The starting design is a 66-residue, three-helix minibinder set against the C-terminal all-alpha domain of a Streptomyces tetracycline repressor.

Target: MLGPSALRGLELALTGLRGMGLRDPELIGVIVAVNSFVEGLARTQADAAEAVAQTGLSDEAFWDHQHPFLERAMLSGAYPMMAGMAEDTFSSEFDHFEFGLERLIAGFDALVRERETEREASRT

Starting binder: MRRRRDYSGLSRRERKIYHMLDFFRDFRDGSLSLKDYAEDNGLTTPEEVAEFILERLAKKYNDDFR

Predicted structure:
Amino acid sequence: MLGPSALRGLELALTGLRGMGLRDPELIGVIVAVNSFVEGLARTQADAAEAVAQTGLSDEAFWDHQHPFLERAMLSGAYPMMAGMAEDTFSSEFDHFEFGLERLIAGFDALVRERETEREASRT
Amino acid sequence: MRRRRDYSGLSRRERKIYHMLDFFRDFRDGSLSLKDYAEDNGLTTPEEVAEFILERLAKKYNDDFR
């Protein structure tokens, strides 16, 4: 809901980000991108809970039923890319959140540097 | 919280299948390290995580309040 608290929060975020030296729509874009990234991961959890409620299966029973299917699928030749990937590809030791966040921030940093170069070039 | 399975005695193929099942469960549950990141930083909600990230960005490019 839009209100004084929500507007205050947006104002503070924009104020904090002004040091990036981006164009006004790009500052909004940073906020949108960060929120979308975080919300996308959080929304997956809500969808999973709804699926369990609709199927009536406990979480344990649901994943027990998936094991033989996944094993057959990987041996079938129908999914050669996944079957050929390294064992550790799916390991929980790879931090997907940190990876995505670091790549996102690196993209913002590249734009910041581009805008700095543009400002230096126009200061003859 | 991070969970680890005991993989002793399993082949590389068998370990990969269990890793894949864990990955798909974590992906479905929205736990691909989002919860770990929130907990590590004392955060509870996705909104708090987004605000925290934006504050980190702000600090990275100078406080601007001076």
């Amino acid at each position: 809901m839009l209100g004084p608290s929500a507007l205050r929060g947006l104002e503070l975020a924009l104020t904090g980000l002004r040091g990036m030296g981006l164009r006004d729509p790009e500052l909004i874009g940073v906020i949108v991108a960060v929120n979308s990234f975080v919300e996308g991961l959080a929304r997956t959890q809500a969808d999973a809970a709804e699926a369990v409620a609709q199927t009536g299966l406990s979480d344990e029973a649901f994943w027990d039923h998936q094991h033989p299917f996944l094993e057959r699928a990987m041996l079938s030749g129908a999914y050669p890319m996944m079957a050929g990937m390294a064992e550790d590809t799916f390991s929980s030791e790879f931090d997907h959140f940190e990876f995505g966040l670091e790549r996102l921030i690196a993209g913002f940093d590249a734009l910041v540097r581009e805008r700095e170069t543009e400002r230096e070039a126009s200061r003859t | 919280m991070r969970r680890r399975r005991d993989y002793s005695g399993l082949s590389r193929r068998e370990r990969k299948i269990y890793h894949m099942l864990d990955f798909f469960r974590d992906f479905r549950d929205g736990s691909l390290s989002l919860k770990d990141y929130a907990e590590d930083n004392g955060l509870t909600t996705p909104e708090e995580v987004a605000e925290f990230i934006l504050e980190r960005l702000a600090k990275k490019y100078n406080d601007d309040f001076r």

Binder helix 1 runs along the target's Trp63 to Met74 stretch and the loop around Phe90. Helices 2 and 3 cover a hydrophobic face including target Val38, Phe97 and Leu101. All structures and binding changes here are computed, not measured. Each variant is compared with the parent sequence, the best design so far, and mutations always refer to the binder.

## Variant 1: R3Q+M20W

Binder Arg3 has no stable contact, while Met20 lies against target Leu70, Met74, Met82 and Phe90. Predicted binding is essentially unchanged. The tryptophan hydrogen-bonds to the Met82 backbone but leaves Leu70 and Met74, probably an even trade.

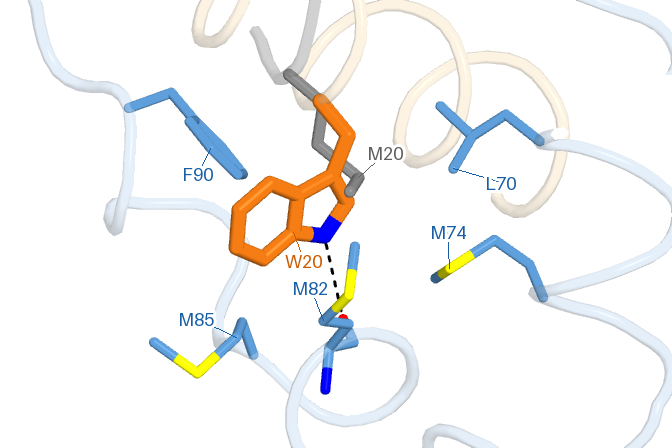
M20W near target Leu70, Met74, Met82 and Phe90, with the old side chain gray, the new one orange and the target blue. Dashes in these pictures mark polar contacts in a single prediction; the description keeps to bonds found in a majority of the models.

## Variant 2: R12L+F23Y+N62V

Binder Phe23 rests on target Phe90 and His96; Arg12 and Asn62 only graze the target. Computed binding holds level. The tyrosine keeps both partners, suggesting room for a hydroxyl.

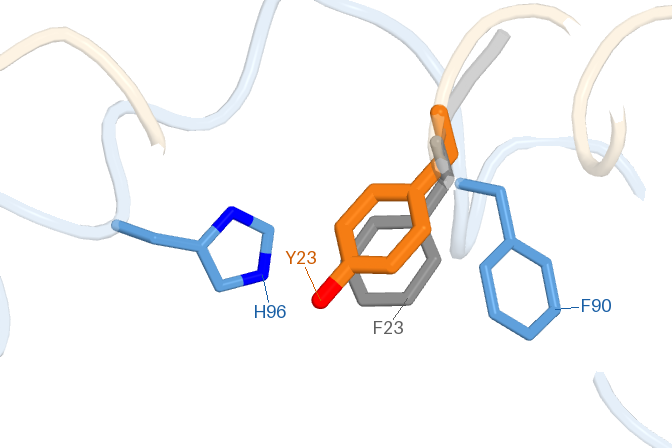
F23Y beside target Phe90 and His96.

## Variant 3: R28E+A58E+D64N

Binder Arg28 contacts target Ala48 and Trp63 and pairs with Asp59. Ala58 meets target Gly16, and Asp64 brushes Arg18. Expected affinity hardly moves. Glu58 still meets Gly16, but Glu28 loses the salt bridge and most of its packing, so the arginine seems dispensable.

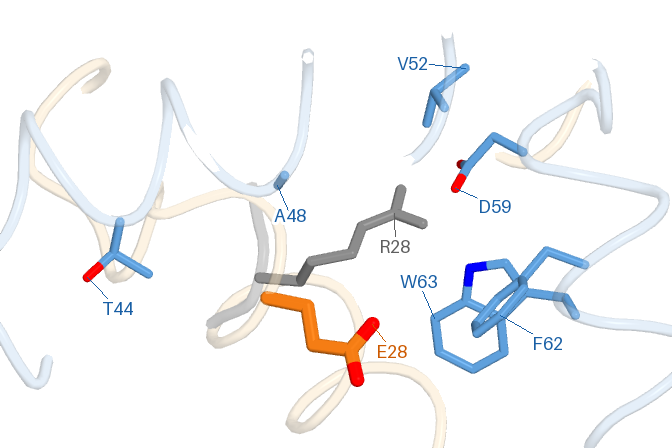
R28E near target Ala48, Asp59 and Trp63.

## Variant 4: R25L+D64Y

Binder Arg25 leans on target Trp63, and Asp64 is peripheral. The variant is predicted to bind about as well. Leu25 adds target Phe62, perhaps offset by binder Phe24 slipping off Trp63 and Leu70.

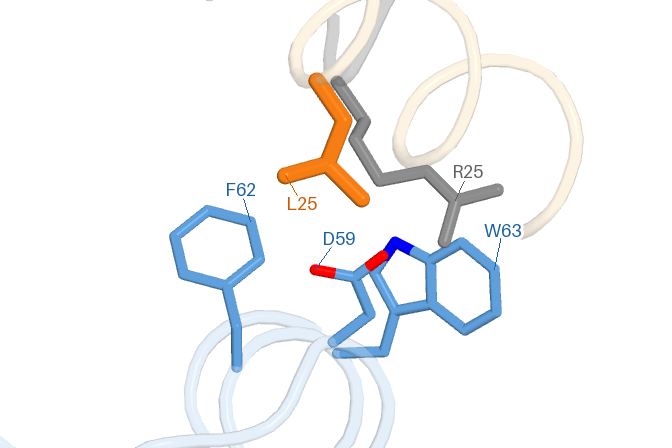
R25L near target Phe62 and Trp63.

## Variant 5: Y37V+Y61N

Binder Tyr37 covers target Phe97 and Leu101. Tyr61 contacts target Met20, Asp109 and Val112, hydrogen-bonding to the aspartate. Computed binding goes down. Val37 reaches only Phe97, and Asn61 only Met20. The shorter side chains probably leave hydrophobic surface uncovered, though their shares of the loss cannot be separated.

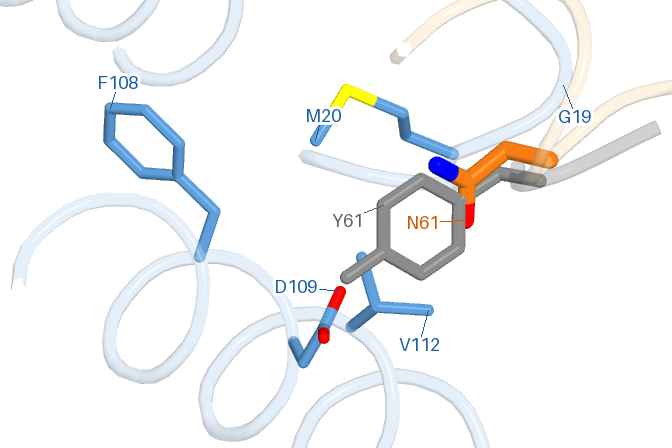
Y61N near target Met20, Asp109 and Val112.

## Variant 6: R4A+I17L+F27Q

Binder Ile17 sits against target His67, Glu71 and Met74. Phe27 skims Thr44, and Arg4 has no lasting partner. Predicted binding is improved, and this becomes the parent sequence. Leu17 adds target Leu70, while Ala4 and Gln27 make no persistent contact in this model. Leucine's shape may fit better, but no variant isolates it.

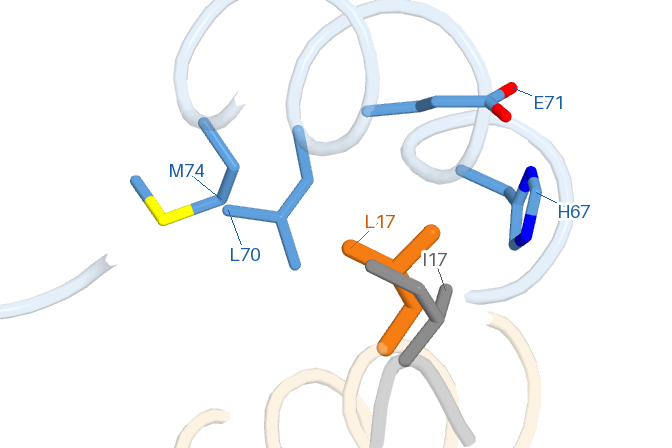
I17L among target His67, Leu70, Glu71 and Met74.

## Variant 7: R5Y+G30Y

Binder Arg5 is free of the target, and Gly30 lies just within reach of Leu41 and Ala42. The pair is expected to reduce affinity. Tyr30 meets target Leu41 and hydrogen-bonds to His96, yet binder Arg13 loses its salt bridge to Glu71. Accommodating the ring may shift helix 1.

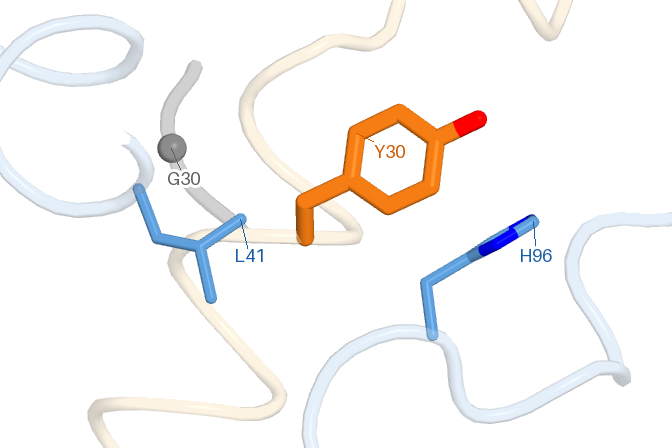
G30Y near target Leu41 and His96, with the old binder superimposed on the new pose.

## Variant 8: H19Y+S33G

Binder His19 contacts target Phe90 and Ser91, and Ser33 hydrogen-bonds to Asp95. Computed binding goes up, and both mutations are carried forward. Tyr19 extends along the target loop to Glu87 and Asp88, while Gly33 gives up the hydrogen bond. Broader loop coverage could explain the gain, as could glycine's backbone freedom.

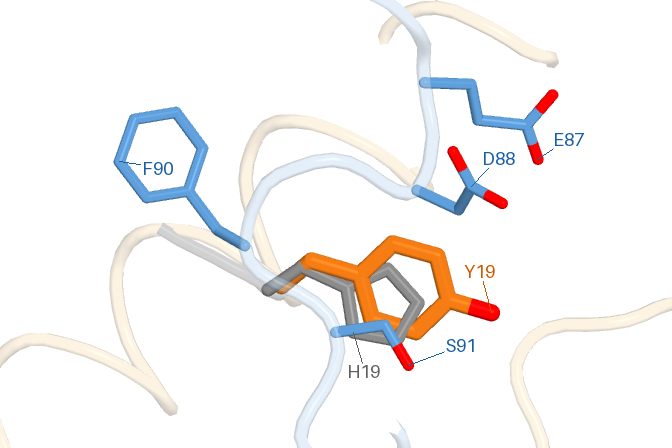
H19Y against target Glu87, Asp88, Phe90 and Ser91.

## Variant 9: Y19H+R28M+L34K

Binder Tyr19 spans the Glu87 loop, Arg28 contacts target Ala48, Asp59 and Trp63, and Leu34 nestles among Leu41, Ala42 and Phe97. Predicted binding is sharply reduced. His19 loses Glu87 and Asp88, Met28 keeps its packing without the salt bridge, and Lys34 retains only Phe97. A charge in that hydrophobic patch is probably costly, on top of reversing H19Y.

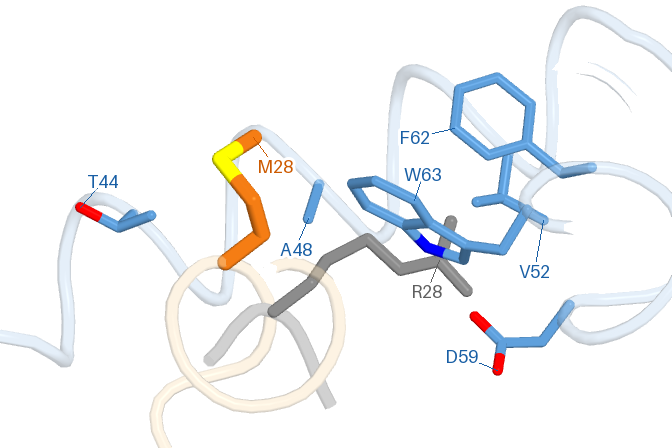
R28M near target Ala48, Asp59 and Trp63.

## Variant 10: R12Y+K16N+F24D

In the parent sequence, Arg12 pairs with target Glu87, Lys16 hydrogen-bonds to the backbone of Met82, Ala83 and Met85, and Phe24 rests on Trp63. This variant is predicted to bind worse. Tyr12 finds backbone hydrogen bonds, but Asn16 appears too short to replace the lysine's, and Asp24 abandons Trp63.

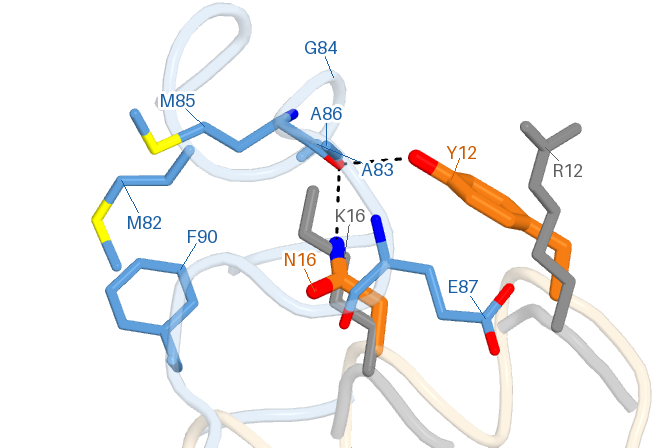
K16N and R12Y beside target Met82, Ala83, Met85 and Glu87.

## Variant 11: L17M+F23M+Q27V

Binder Leu17 contacts target Leu70, Glu71 and Met74, Phe23 meets Phe90 and His96, and Gln27 now touches Thr44. Computed binding goes down. Both methionines keep the same partners and Val27 loosens from Thr44, so the contacts explain little. Flexible methionines may simply fit less snugly.

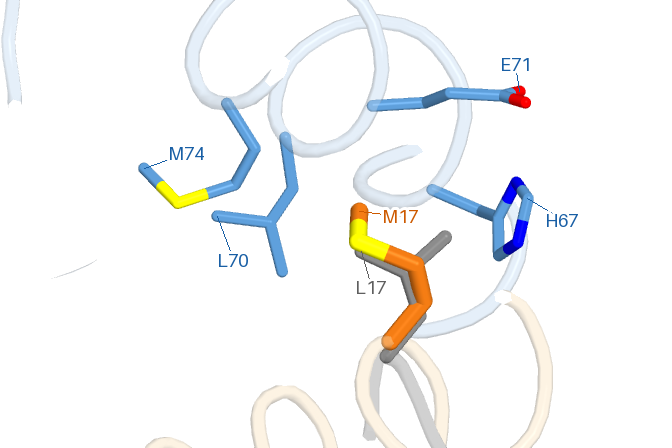
L17M near target Leu70, Glu71 and Met74.

## Variant 12: M20F+S31Y+G33Y

Binder Met20 contacts target Leu70, Met74 and Phe90. Ser31 hydrogen-bonds to Leu41 and Gln45, and Gly33 lies near Asp95 and Phe97. The combination is expected to reduce affinity greatly. Phe20 trades Met74 for Met82, Tyr31 loses its hydrogen bonds, and binder Leu32 loses its backbone hydrogen bond to target Phe97. The flanking tyrosines probably pry this loop away.

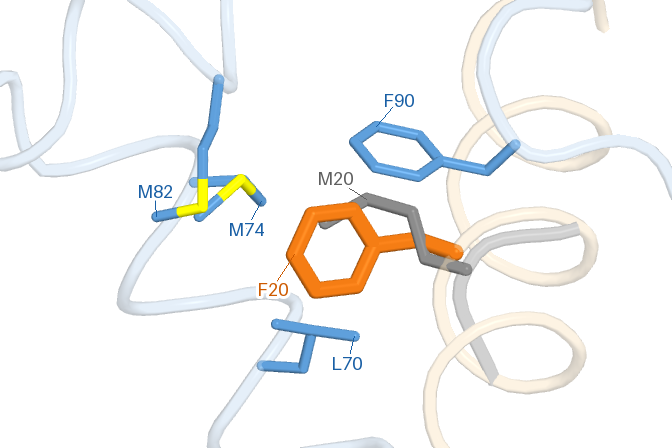
M20F among target Leu70, Met74, Met82 and Phe90.

## Variant 13: L21F+D29V

Binder Leu21 fits against target Gln66, His67 and Leu70, while Asp29 sits near the like-charged Asp59. Predicted binding is reduced. Val29 removes that repulsion and reaches Ala48, but Phe21 exchanges Gln66 and Leu70 for Trp63. The ring may not fit where leucine does.

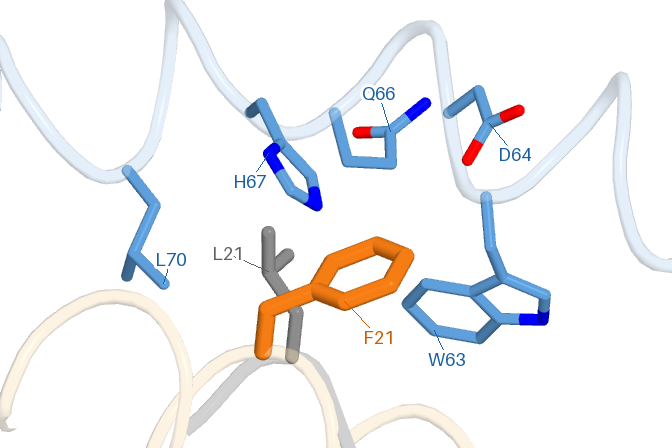
L21F near target Trp63, Gln66, His67 and Leu70.

## Variant 14: R15K+L34I

Binder Arg15 forms a salt bridge with target Glu87, and Leu34 contacts Leu41, Ala42 and Phe97. Computed binding falls. Lys15 preserves the bridge, whereas Ile34 loses Ala42, as Lys34 did. This hints that the patch needs leucine's shape as well as its hydrophobicity.

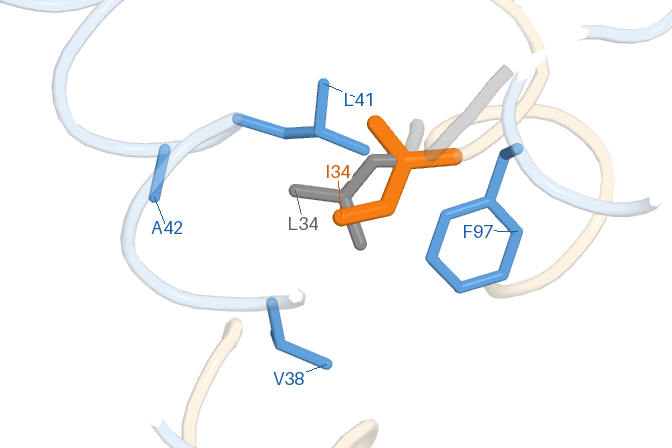
L34I near target Leu41, Ala42 and Phe97.

## Variant 15: Y18V+M20Y+F24E

Binder Tyr18 lies on target His67, Met20 on Leu70, Met74 and Phe90, and Phe24 on Trp63. The variant is predicted to bind worse. Val18 nearly loses His67, Tyr20 swaps Met74 for Met82, and Glu24 sets a charge beside Trp63. Any could contribute, although tryptophan at 20 left Met74 without a net penalty.

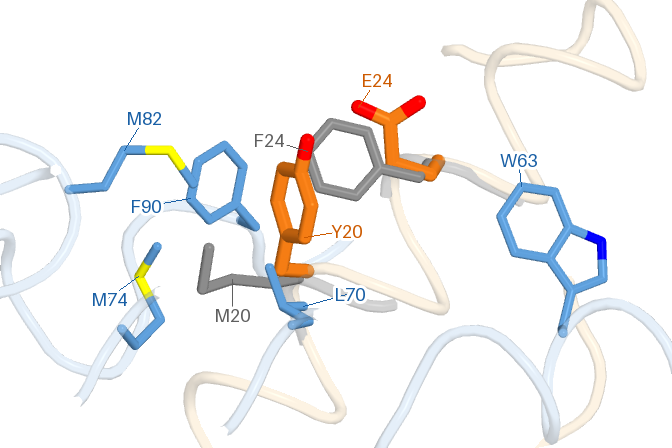
M20Y and F24E near target Trp63, Leu70, Met74, Met82 and Phe90.

## Variant 16: R28V+G30N+S31G

Binder Arg28 contacts target Ala48 and Trp63 and pairs with Asp59. Gly30 has no stable partner, and Ser31 hydrogen-bonds to Leu41 and Gln45. Together these mutations are expected to enhance affinity, and they enter the parent sequence. Val28 sits among target Ala48, Ala49, Val52 and Trp63, its backbone hydrogen-bonding to Gln45, while Asn30 and Gly31 touch only lightly. Compact nonpolar packing plausibly outweighs the lost polar bonds, perhaps helped by a relaxed loop.

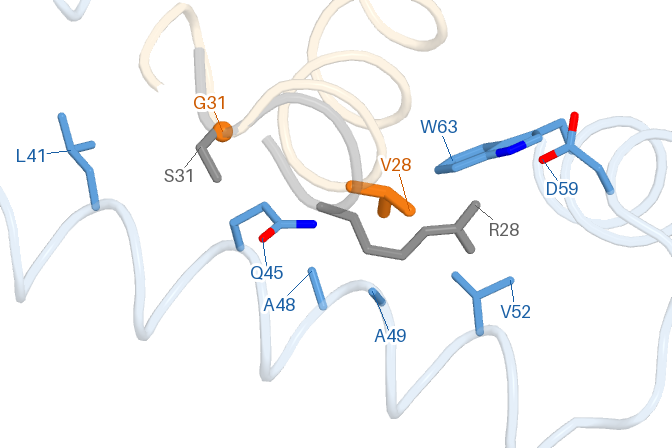
R28V and S31G near target Leu41, Gln45, Ala48, Ala49, Val52 and Trp63.

## Variant 17: R13L+R25Q+K60R

Binder Arg13 and Lys60 pair with target Glu71 and Asp109, respectively, and Arg25 leans on Trp63. Predicted binding is practically unchanged. Gln25 and Arg60 keep their partners, and Leu13 finds target Leu75, which may compensate for the lost salt bridge.

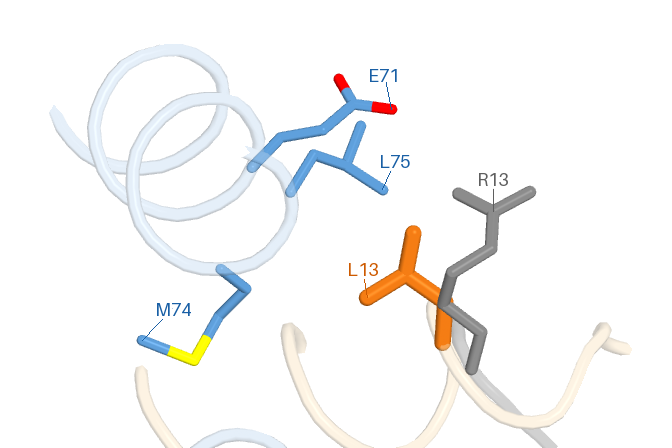
R13L near target Glu71, Met74 and Leu75.

## Variant 18: R13F+Y37F+I53V

Binder Arg13 pairs with target Glu71, Tyr37 covers Phe97, Glu98 and Leu101, and Ile53 meets Val34 and Leu101. Computed binding stays about the same. Phe13 spreads over Glu71, Met74 and Leu75, while Phe37 and Val53 keep their hydrophobic partners. At 37, the ring seems to matter more than the hydroxyl.

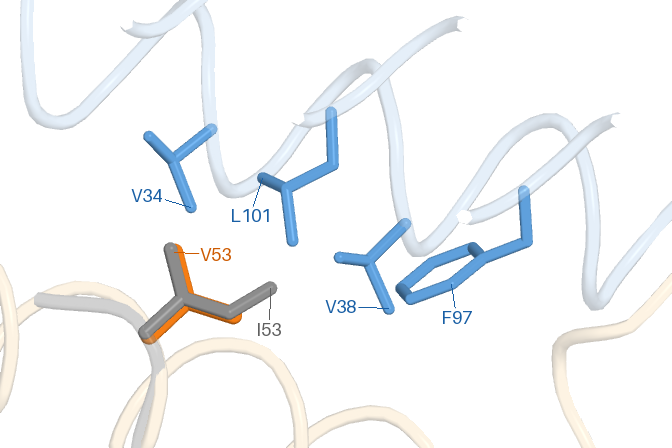
I53V near target Val34 and Leu101.

## The final design

The best design is variant 16, which carries R4A+I17L+H19Y+F27Q+R28V+G30N+S31G+S33G. It is predicted to bind far better than the start, with a confidently modelled interface.

Final binder: MRRARDYSGLSRRERKLYYMLDFFRDQVDNGLGLKDYAEDNGLTTPEEVAEFILERLAKKYNDDFR

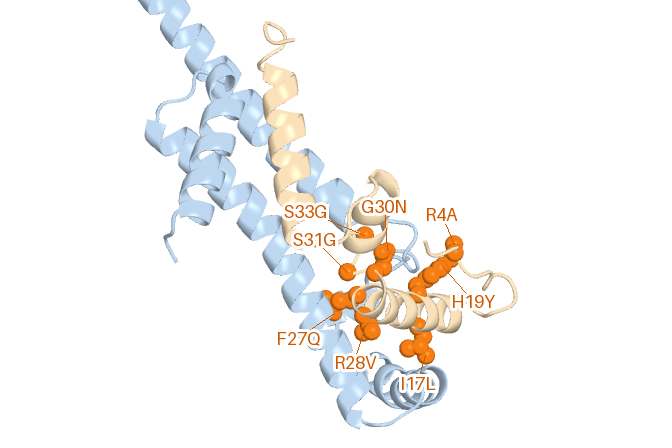
The final complex, target pale blue and binder pale orange, with side chains that differ from the start as orange spheres.

## What this target wants

Because mutations came in groups, single-position preferences are inferences. On binder helix 1, the predictions favor leucines at 17 and 21 against target His67 and Leu70, methionine at 20 (tryptophan is tolerated), and aromatics at 23 and 24 against Phe90 and Trp63. The target's Met82 to Ser91 stretch suits a long lysine at 16 and a tyrosine at 19, and the patch by Ala48 and Val52 suits a compact valine at 28.

Beyond helix 1, they favor glycines at binder 31 and 33, leucine at 34, an aromatic at 37 and tyrosine at 61, with the nonpolar face of helix 3 preserved. The salt bridges from binder 13 and 28 appear replaceable.

They disfavor tyrosines at binder 30, 31 and 33, acids at 24, phenylalanine at 21, lysine or isoleucine at 34, and shortening 16, 37 or 61.